The target was a bacterial cupin domain-containing protein.

Target sequence: MGGTTLAHAASPGARAASQHLMVRPDDVRWGPPAAALPPGAQMAVIEGDPAAAGKLFTFRFRFPAGYRIPPHFHPADEHVTVLSGELLMGMGEKFDASKAQALPPGSFAVMPATLRHFAFTRQPTEVQIHAVGPWGITYVNPEDDPRNTATGGAGMQKQP

Starting minibinder sequence: MREALEELLELVEGLLRRVTEESIEALQEFGRRSPLPLEMKNKADSIYFVAWLMYPAGPDKNPENYRYYRRRLEEFAEEVRRRIREQ

This is the structural model for those sequences.
């Protein structure tokens, strides 16, 4: 019994069908986030292709204490699971910590497509994200987009 | 614009020659500093993910998917070349 089950004879551009996959914490490959996220986080693709339209993918993020993601939205629903720490998350087009809800480990949230929201941390926090590609982020205020700023002396942001 | 597109093309062609942690991170650093339009920045971020998926010690262990990801990179390189010609 040697045959691989015939995955549909993939058109030349198709990603192969899902295989059985187990990822232990030590197997996760952490690196810096895509340029669209503020610096200081770590990011990992767990499974899937975040750029592939219509396909599920799974990310994880590690945020340091004091990390902030300004008001933004995504092109698809974003499913968030808090694995450790505490994620503070609020709705709206303005960052307002008093309107955030604290999400401890085990919490689950859905950020529907186009819903404006923001997030921050007060301690090291790890989350897992599930969504349908393509992944993207649009900041409500374009000046908050890290890809739109020349950082350095002229780009120095507030520091408490 | 043209210079930023040429730099992006060089980075993508470098990934096509050999995917390394250094070459993937160079693309991310480019994305933070480039003057490209937002839609191109979004595409470069997508290619950043594809590069990690091509990386041998990365999360996708199915060798057949390497050819799929490589094709995505080749298509993006051609799109960048086309945009350079239109400058």
């Amino acid at each position: 019994m040697g045959g691989t089950t015939l995955a549909h004879a993939a058109s030349p551009g198709a990603r192969a069908a899902s295989q059985h996959l187990m990822v232990r914490p030590d197997d996760v490959r952490w690196g810096p986030p895509a340029a669209a996220l503020p610096p200081g986080a770590q990011m990992a693709v767990i499974e899937g292709d975040p750029a592939a339209a219509g396909k599920l993918f799974t990310f994880r993020f590690r945020f340091p204490a004091g990390y902030r993601i300004p008001p933004h939205f995504h092109p698809a629903d974003e499913h968030v699971t808090v694995l450790s720490g505490e994620l503070l998350m609020g709705m709206g087009e303005k960052f307002d910590a008093s309107k955030a809800q604290a999400l401890p480990p085990g919490s689950f949230a859905v950020m529907p497509a186009t819903l404006r929201h923001f997030a921050f941390t007060r301690q090291p926090t790890e989350v897992q994200i599930h969504a349908v590609g393509p992944w993207g982020i649009t900041y409500v205020n374009p000046e908050d987009d890290p890809r739109n700023t020349a950082t350095g002396g002229a780009g120095m942001q507030k520091q408490p | 614009m043209r210079e930023a597109l040429e730099e992006l093309l060089e980075l993508v062609e470098g990934l096509l020659r050999r995917v390394t942690e250094e070459s993937i991170e160079a693309l991310q650093e480019f994305g933070r500093r480039s003057p490209l339009p937002l839609e191109m920045k979004n595409k470069a971020d997508s290619i950043y993910f594809v590069a990690w998926l091509m990386y041998p010690a990365g999360p996708d262990k199915n060798p057949e998917n390497y050819r799929y990801y490589r094709r995505r990179l080749e298509e993006f390189a051609e799109e960048v070349r086309r945009r350079i010609r239109e400058q």

Every structure and every shift in binding described here came from computation, not from measurement.

## Mutant 1: P56V

Carrying P56V, the binder was predicted to bind more strongly than the starting design. The proline, in binder helix 3, had made no lasting contact, whereas valine packed against target R29. The pose shifted, bringing binder Y48 against target P32, though also placing binder K61 near the like charge of target R29. The new packing, and perhaps relief from a proline within a helix, may have outweighed that repulsion. This mutant became the reference, the design to build on and compare against.

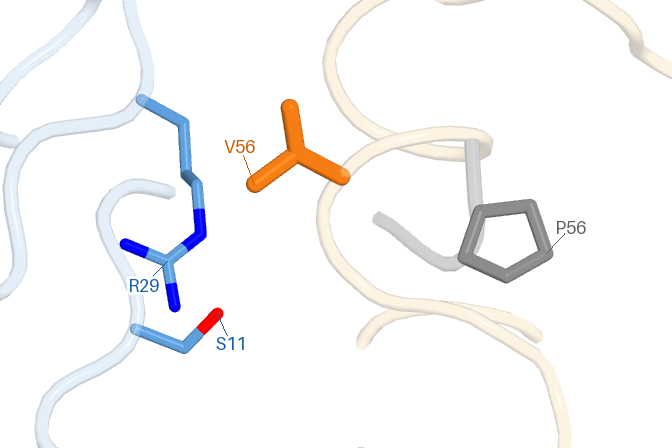
P56V near target S11 and R29, with the old binder overlaid on the new pose, the old side chain gray, the new one orange and target residues blue. These views use one predicted model apiece and draw its polar contacts as dashes; the text follows the consensus of the predictions, so the two can differ.

## Mutant 2: Y69F

Introduced into this binder, Y69F was a predicted setback. The tyrosine, in helix 4, had rested on target G13 and hydrogen-bonded to the backbone of target A14. Phenylalanine, which has no hydroxyl, simply packed against target A14 and D49. In this setting the lost bond may have been worth more than the new packing. We kept the reference.

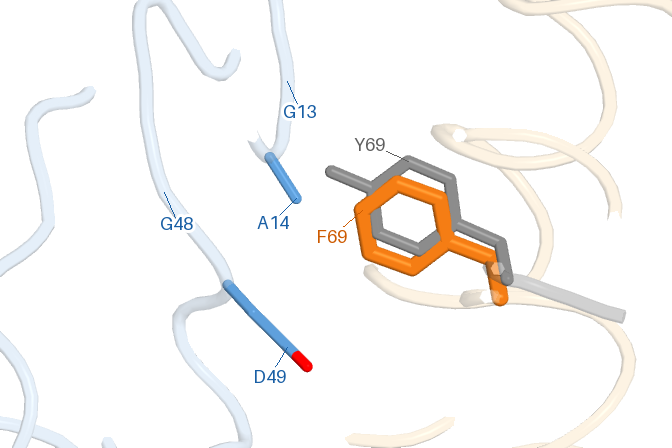
Y69F beside target G13, A14, G48 and D49.

## Mutant 3: G31R

Under G31R, the modelled interface became far weaker. The binder's glycine, in helix 2, had only grazed target R147, and with arginine there, no reliable pose emerged. A long, positive side chain may have lacked room, or been repelled by the target's arginine. The glycine stayed.

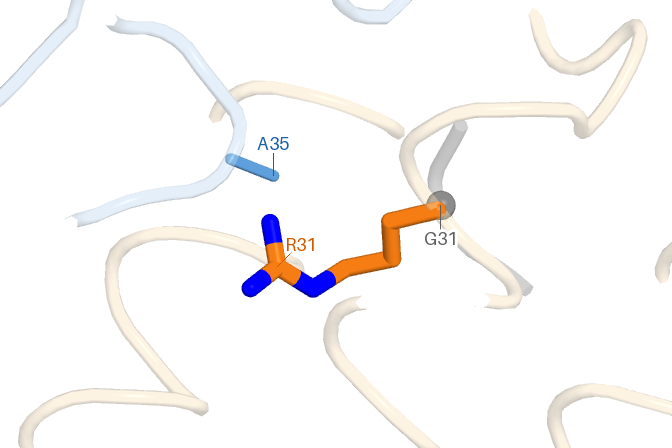
G31R near target A35.

## Mutant 4: K43I, F49L, W52F

When K43I, F49L and W52F were made together, predicted recognition of the target improved. All three lay in binder helix 3, where position 43 made no stable contact before or after. At 49, leucine kept the packing on target A34 and M43, but exchanged target P50 and W135 for F59. At 52, phenylalanine stayed on target G31, left target W30 and P32, and reached target M43.

So two smaller hydrophobic side chains now met on the target's strand residue M43. They may have fitted that surface better, although no single change could be credited. All three entered the new reference.

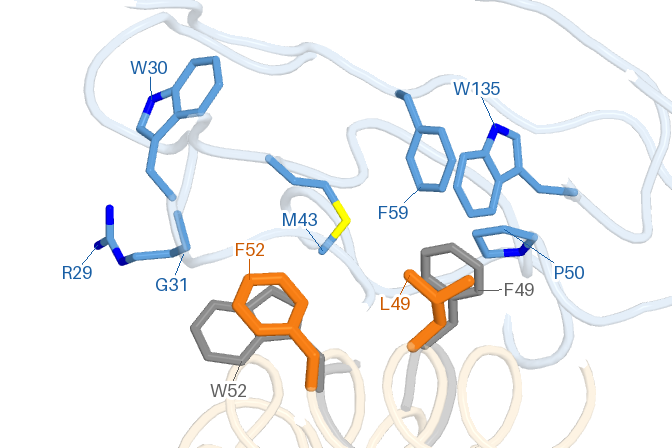
F49L and W52F among target W30, G31, M43, P50, F59 and W135.

## Mutant 5: Y69F

Carrying Y69F, this newer binder was predicted to bind about as well as the reference. By now the tyrosine had been packing on target P12 and D49 and hydrogen-bonding to the backbone of target G48. Phenylalanine retained only the packing on D49. The same change had been costly earlier, which suggested that the value of the hydroxyl depended on its surroundings. The reference stood.

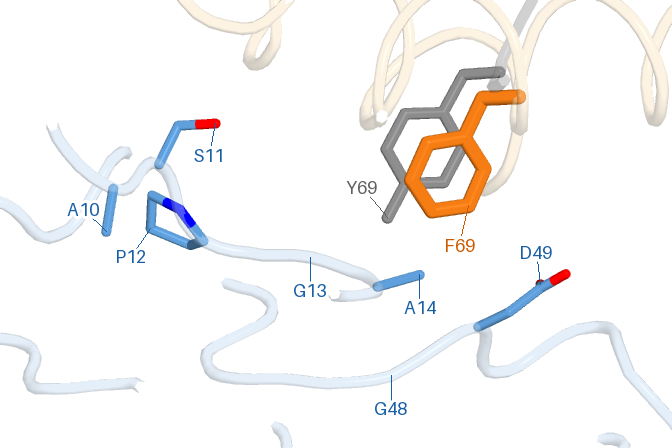
Y69F near target P12, G48 and D49.

## Mutant 6: R33S

Introduced into this binder, R33S was neutral for computed binding. The arginine, in helix 2, had just brushed target T149, and serine just brushed target G152. Nearby, binder R32 lost packing, while binder L53, N65 and Y68 picked up contacts. Position 33 seemed too peripheral for its charge to matter much, and we did not keep the change.

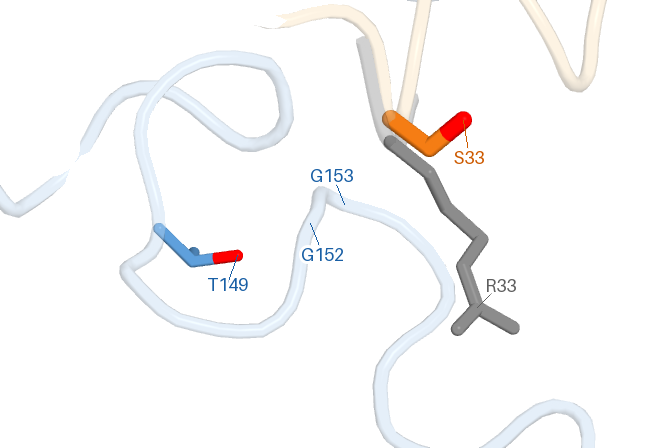
R33S near target T149, G152 and G153.

## Mutant 7: N42Q, E64D, N65A

Under N42Q, E64D and N65A, the modelled interface became neither stronger nor weaker. In binder helix 3, the longer amide at 42 moved its hydrogen bond from target R147 to T138. In helix 4, position 64 remained out of steady contact, and alanine at 65 gave up the asparagine's packing on target A10. Binder K41 gained a bond to target N148, while binder D45 lost one to the backbone of target A35. These trades may have roughly cancelled, and none was carried forward.

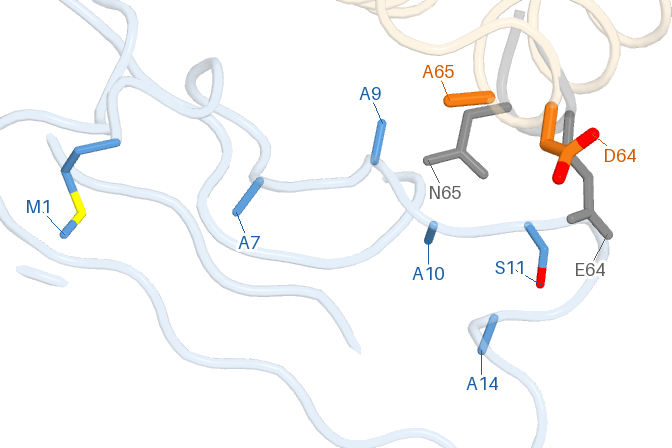
N65A and E64D near target A7, A9, A10, S11 and A14.

## Mutant 8: Y48K, N65D, Y69V

When Y48K, N65D and Y69V were made, predicted recognition deteriorated sharply, leaving no trustworthy pose. Binder Y48 had lain along target P32, P33 and A34 and hydrogen-bonded to the backbone of P32. Aromatic rings stack well on prolines, and lysine would be a poor substitute. But the mutant also replaced binder N65, which had touched target A10, and removed the ring at 69 that had rested on target P12 and D49. We could not apportion the blame, and the reference stayed.

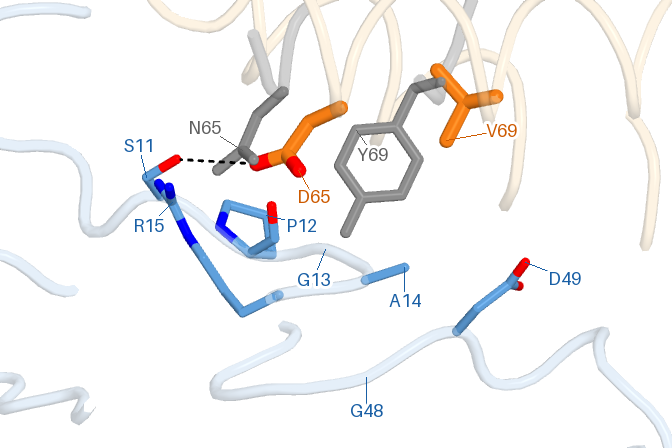
N65D and Y69V near target P12, G13, A14, G48 and D49.

## Mutant 9: N65K

Carrying N65K, the binder was expected to be no different in strength from the reference. The asparagine had packed on target A10, and lysine found no steady partner. That contact near the target's N-terminus apparently contributed little. The change was set aside.

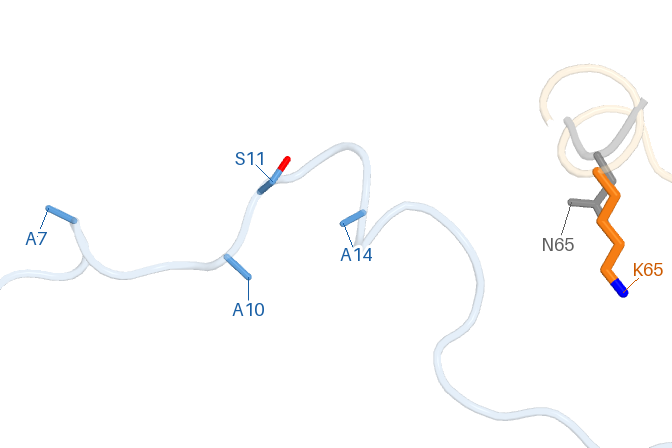
N65K near target A7, A10, S11 and A14.

## Mutant 10: S46F, L53Q, E64Y, Y68P

Introduced together, S46F, L53Q, E64Y and Y68P were a large predicted setback. The binder's serine at 46 had scarcely reached target A51, whereas phenylalanine packed on target P50, A51, P134 and W135. Glutamine at 53 still lay on target V45, but offered a polar group to a hydrophobic partner. Position 64 still had no stable contact. Proline at 68 lost the tyrosine's packing on target G13 and D49 and its hydrogen bond to D49, and may have distorted helix 4.

The pose shifted, and binder R32 and Y48 lost packing. Whichever change was responsible, the extra contacts at 46 did not rescue the mutant, and we dropped it.

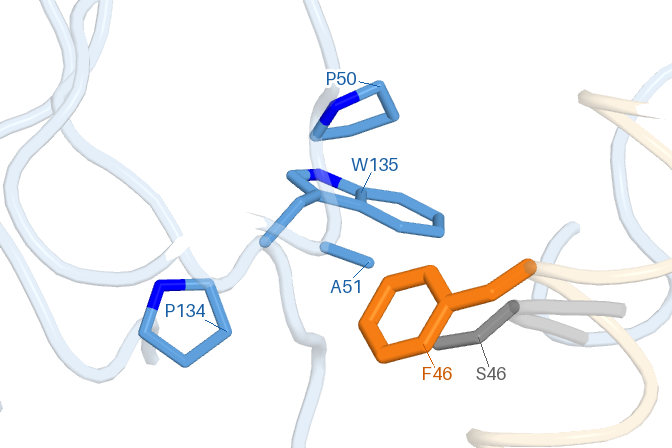
S46F against target P50, A51, P134 and W135.

## Mutant 11: Q28N, N65D, E74R

Under Q28N, N65D and E74R, the computed strength of the interface stayed about the same. In binder helix 2, the shorter amide at 28 kept its hydrogen bond to the backbone of target P33 and its packing on target A35, and added a bond to the A35 backbone. Aspartate at 65 lost touch with target A10, and position 74 had no lasting contact either way. Small losses at binder R32, Y69 and F76 may have offset the added bond.

The reference stood. Since N65D was tolerated here, the two tyrosine replacements became the likelier culprits in mutant 8.

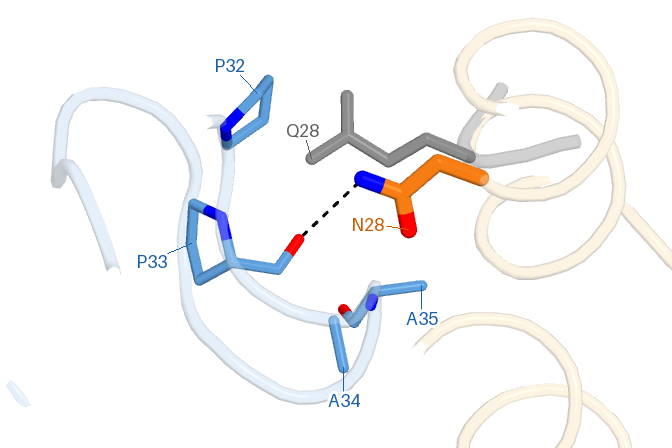
Q28N beside target P32, P33, A34 and A35.

## Mutant 12: Q28M, R32E, P63V, E64I

When Q28M, R32E, P63V and E64I were made, predicted recognition fell steeply. Methionine at 28 packed on target P32 but could not replace the glutamine's hydrogen bond to the backbone of target P33. Binder R32 had packed on target A35 and P39 and bonded to the backbone of target L37; glutamate merely skimmed target A35, P146 and R147. Position 63 stayed out of contact, while isoleucine at 64 reached target A17. Loosening helix 2's hold on the proline-rich loop at two places was a plausible cause, though not an isolated one. We kept none of these changes.

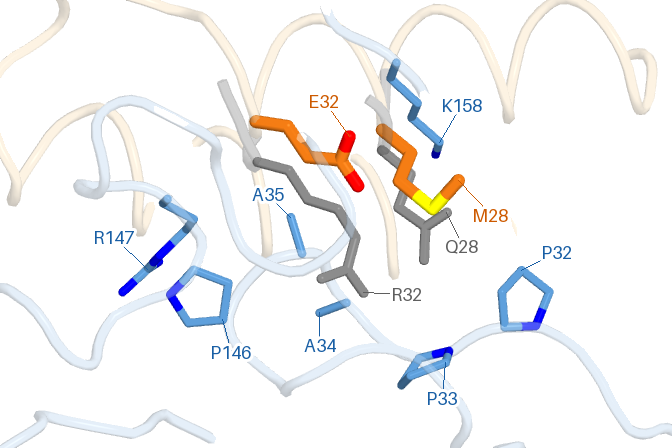
R32E and Q28M near target P32, P33, A35, P146 and R147.

## Mutant 13: G31S, L49R, L53I

Carrying G31S, L49R and L53I, the binder was predicted to be far weaker than the reference. Serine at 31 grazed target A35 and R147 as glycine had, and isoleucine at 53 kept the packing on target V45. Arginine at 49, however, abandoned target A34 and M43 and lay against target F59 and W135. A charge in this hydrophobic patch was the obvious suspect, although crowding at binder position 31 could also have contributed. The reference was unchanged.

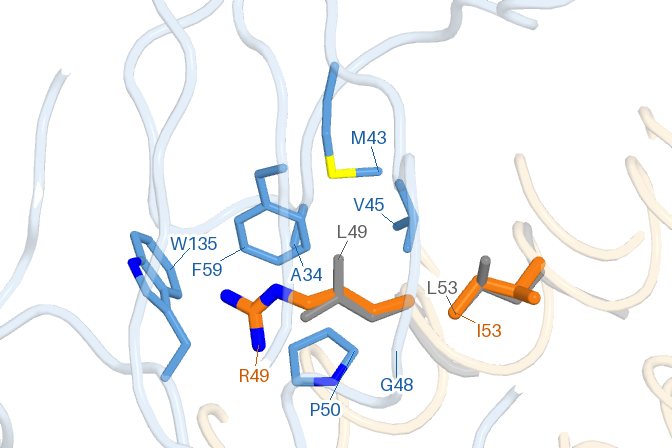
L49R and L53I among target A34, M43, V45, F59 and W135.

## Mutant 14: S23K, A44V, N65K, Y69F

Introduced together, S23K, A44V, N65K and Y69F were a predicted improvement for binding. Binder positions 23 and 44, in helices 2 and 3, made no steady target contact before or after. Lysine at 65 lost target A10, and phenylalanine at 69 kept target D49 while losing P12 and the bond to the G48 backbone.

The contacts did not explain the gain. N65K and Y69F had each been neutral alone on this reference, so it may have come from the combination, or from effects of S23K or A44V within the binder. All four went into the new reference.

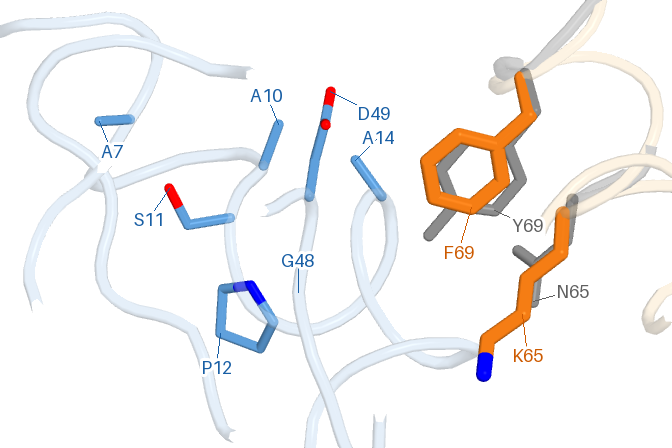
Y69F and N65K near target A10, P12, G48 and D49.

## Mutant 15: K41I, D45N, S46R

Under K41I, D45N and S46R, all in helix 3, the modelled interface became much weaker. Binder K41 had packed on target R147 and bonded to its backbone, whereas isoleucine made only glancing contacts. Binder D45 had formed a salt bridge with target R147 and hydrogen bonds to the backbone of target A35 and A36. Neutral asparagine lost these, packing on target A34 and W135. Arginine at 46 pressed on target A51 and P134.

The pose shifted, and binder N42 also let go of target R147. Dismantling this polar network probably mattered, though bulk at 46 might have too. We rejected the set.

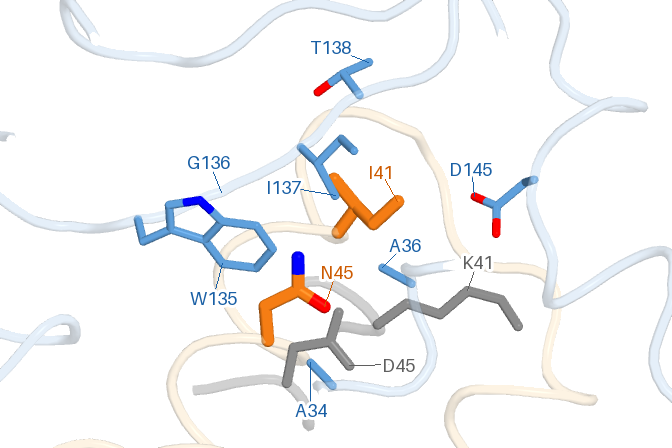
D45N and K41I near target A34, A36, W135, I137 and D145.

## Mutant 16: F52P

When F52P was made, predicted recognition deteriorated greatly. The phenylalanine had packed on target G31 and M43, and proline held on to neither. Proline also lacks the backbone hydrogen that a helix needs, so the loss could reflect both missing packing and a disturbed helix 3. The phenylalanine stayed.

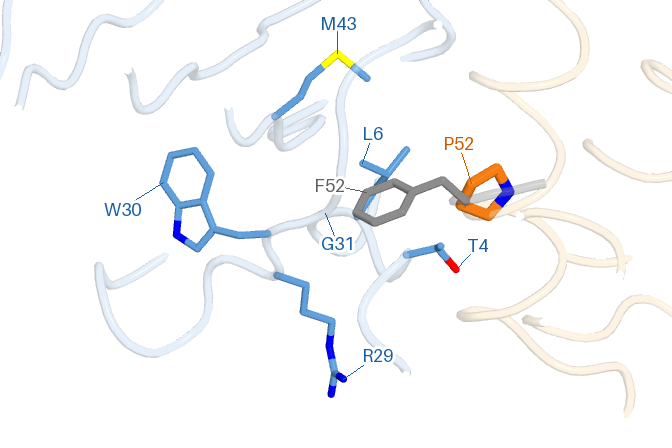
F52P near target R29, W30, G31 and M43.

## Mutant 17: R32H

Carrying R32H, the binder was predicted to bind much as the reference did. Histidine kept the packing on target A35, but lost target P39 and the bond to the backbone of target L37. Binder D45 also lost its bond to target A36. The arginine's longer reach thus seemed dispensable, suggesting that mutant 12 had suffered from something more, perhaps the glutamate itself or the change at 28. We retained the arginine.

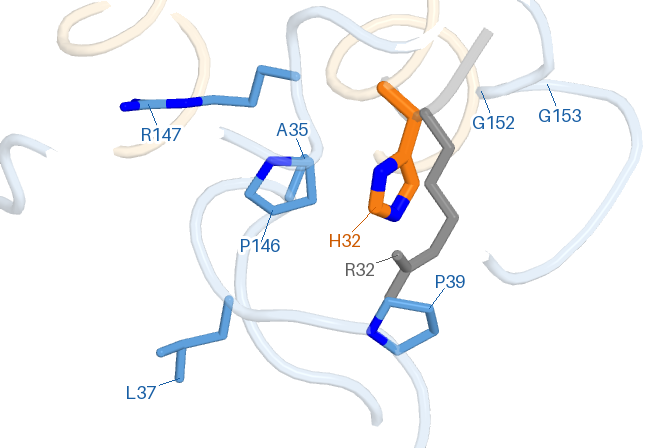
R32H near target A35, L37, P39 and R147.

## What the predictions favored

The best design was mutant 14, which carried S23K, K43I, A44V, F49L, W52F, P56V, N65K and Y69F. It had a confidently modelled interface and was predicted to bind far better than the start.

Final sequence: MREALEELLELVEGLLRRVTEEKIEALQEFGRRSPLPLEMKNIVDSIYLVAFLMYVAGPDKNPEKYRYFRRRLEEFAEEVRRRIREQ

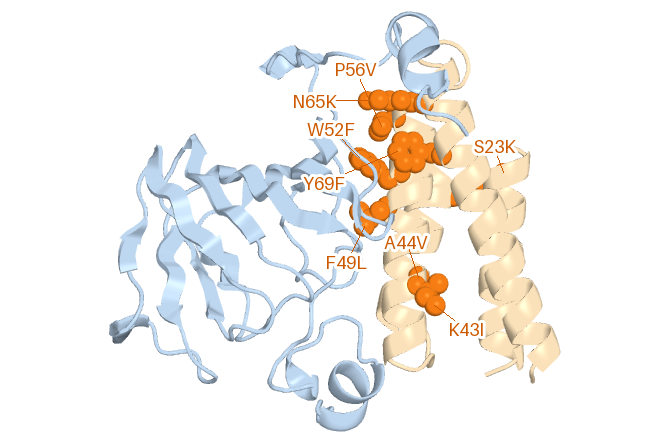
The whole final complex, with the target pale blue, the binder pale orange and side chains that differ from the start as orange spheres.

Binder helix 3 carried the center of the interface. There the predictions favored moderately sized hydrophobic side chains: L49 and F52 on target M43 and its neighbors, L53 on target V45 and P50, and V56 against target R29. They also favored keeping aromatic Y48 along target P32 to A34, and acidic D45 linking the backbone of target A35 and A36 to target R147, supported by the hydrogen bonds of binder K41 and N42.

On one flank, an amide at binder position 28 and arginine or histidine at 32 suited the target's proline-rich loop. On the other, binder Y68, F69 and R72 gathered around target D49, offering a hydrogen bond, packing and a salt bridge. Binder positions 33 and 65 were tolerant.

The clearest things to avoid, by these predictions, were arginine at binder position 31 and proline at 52. With less certainty, since the changes came in groups, the predictions also argued against charge at binder positions 48 or 49, bulk at 46, proline at 68, and stripping away the polar side chains that held the target's proline-rich loop and R147.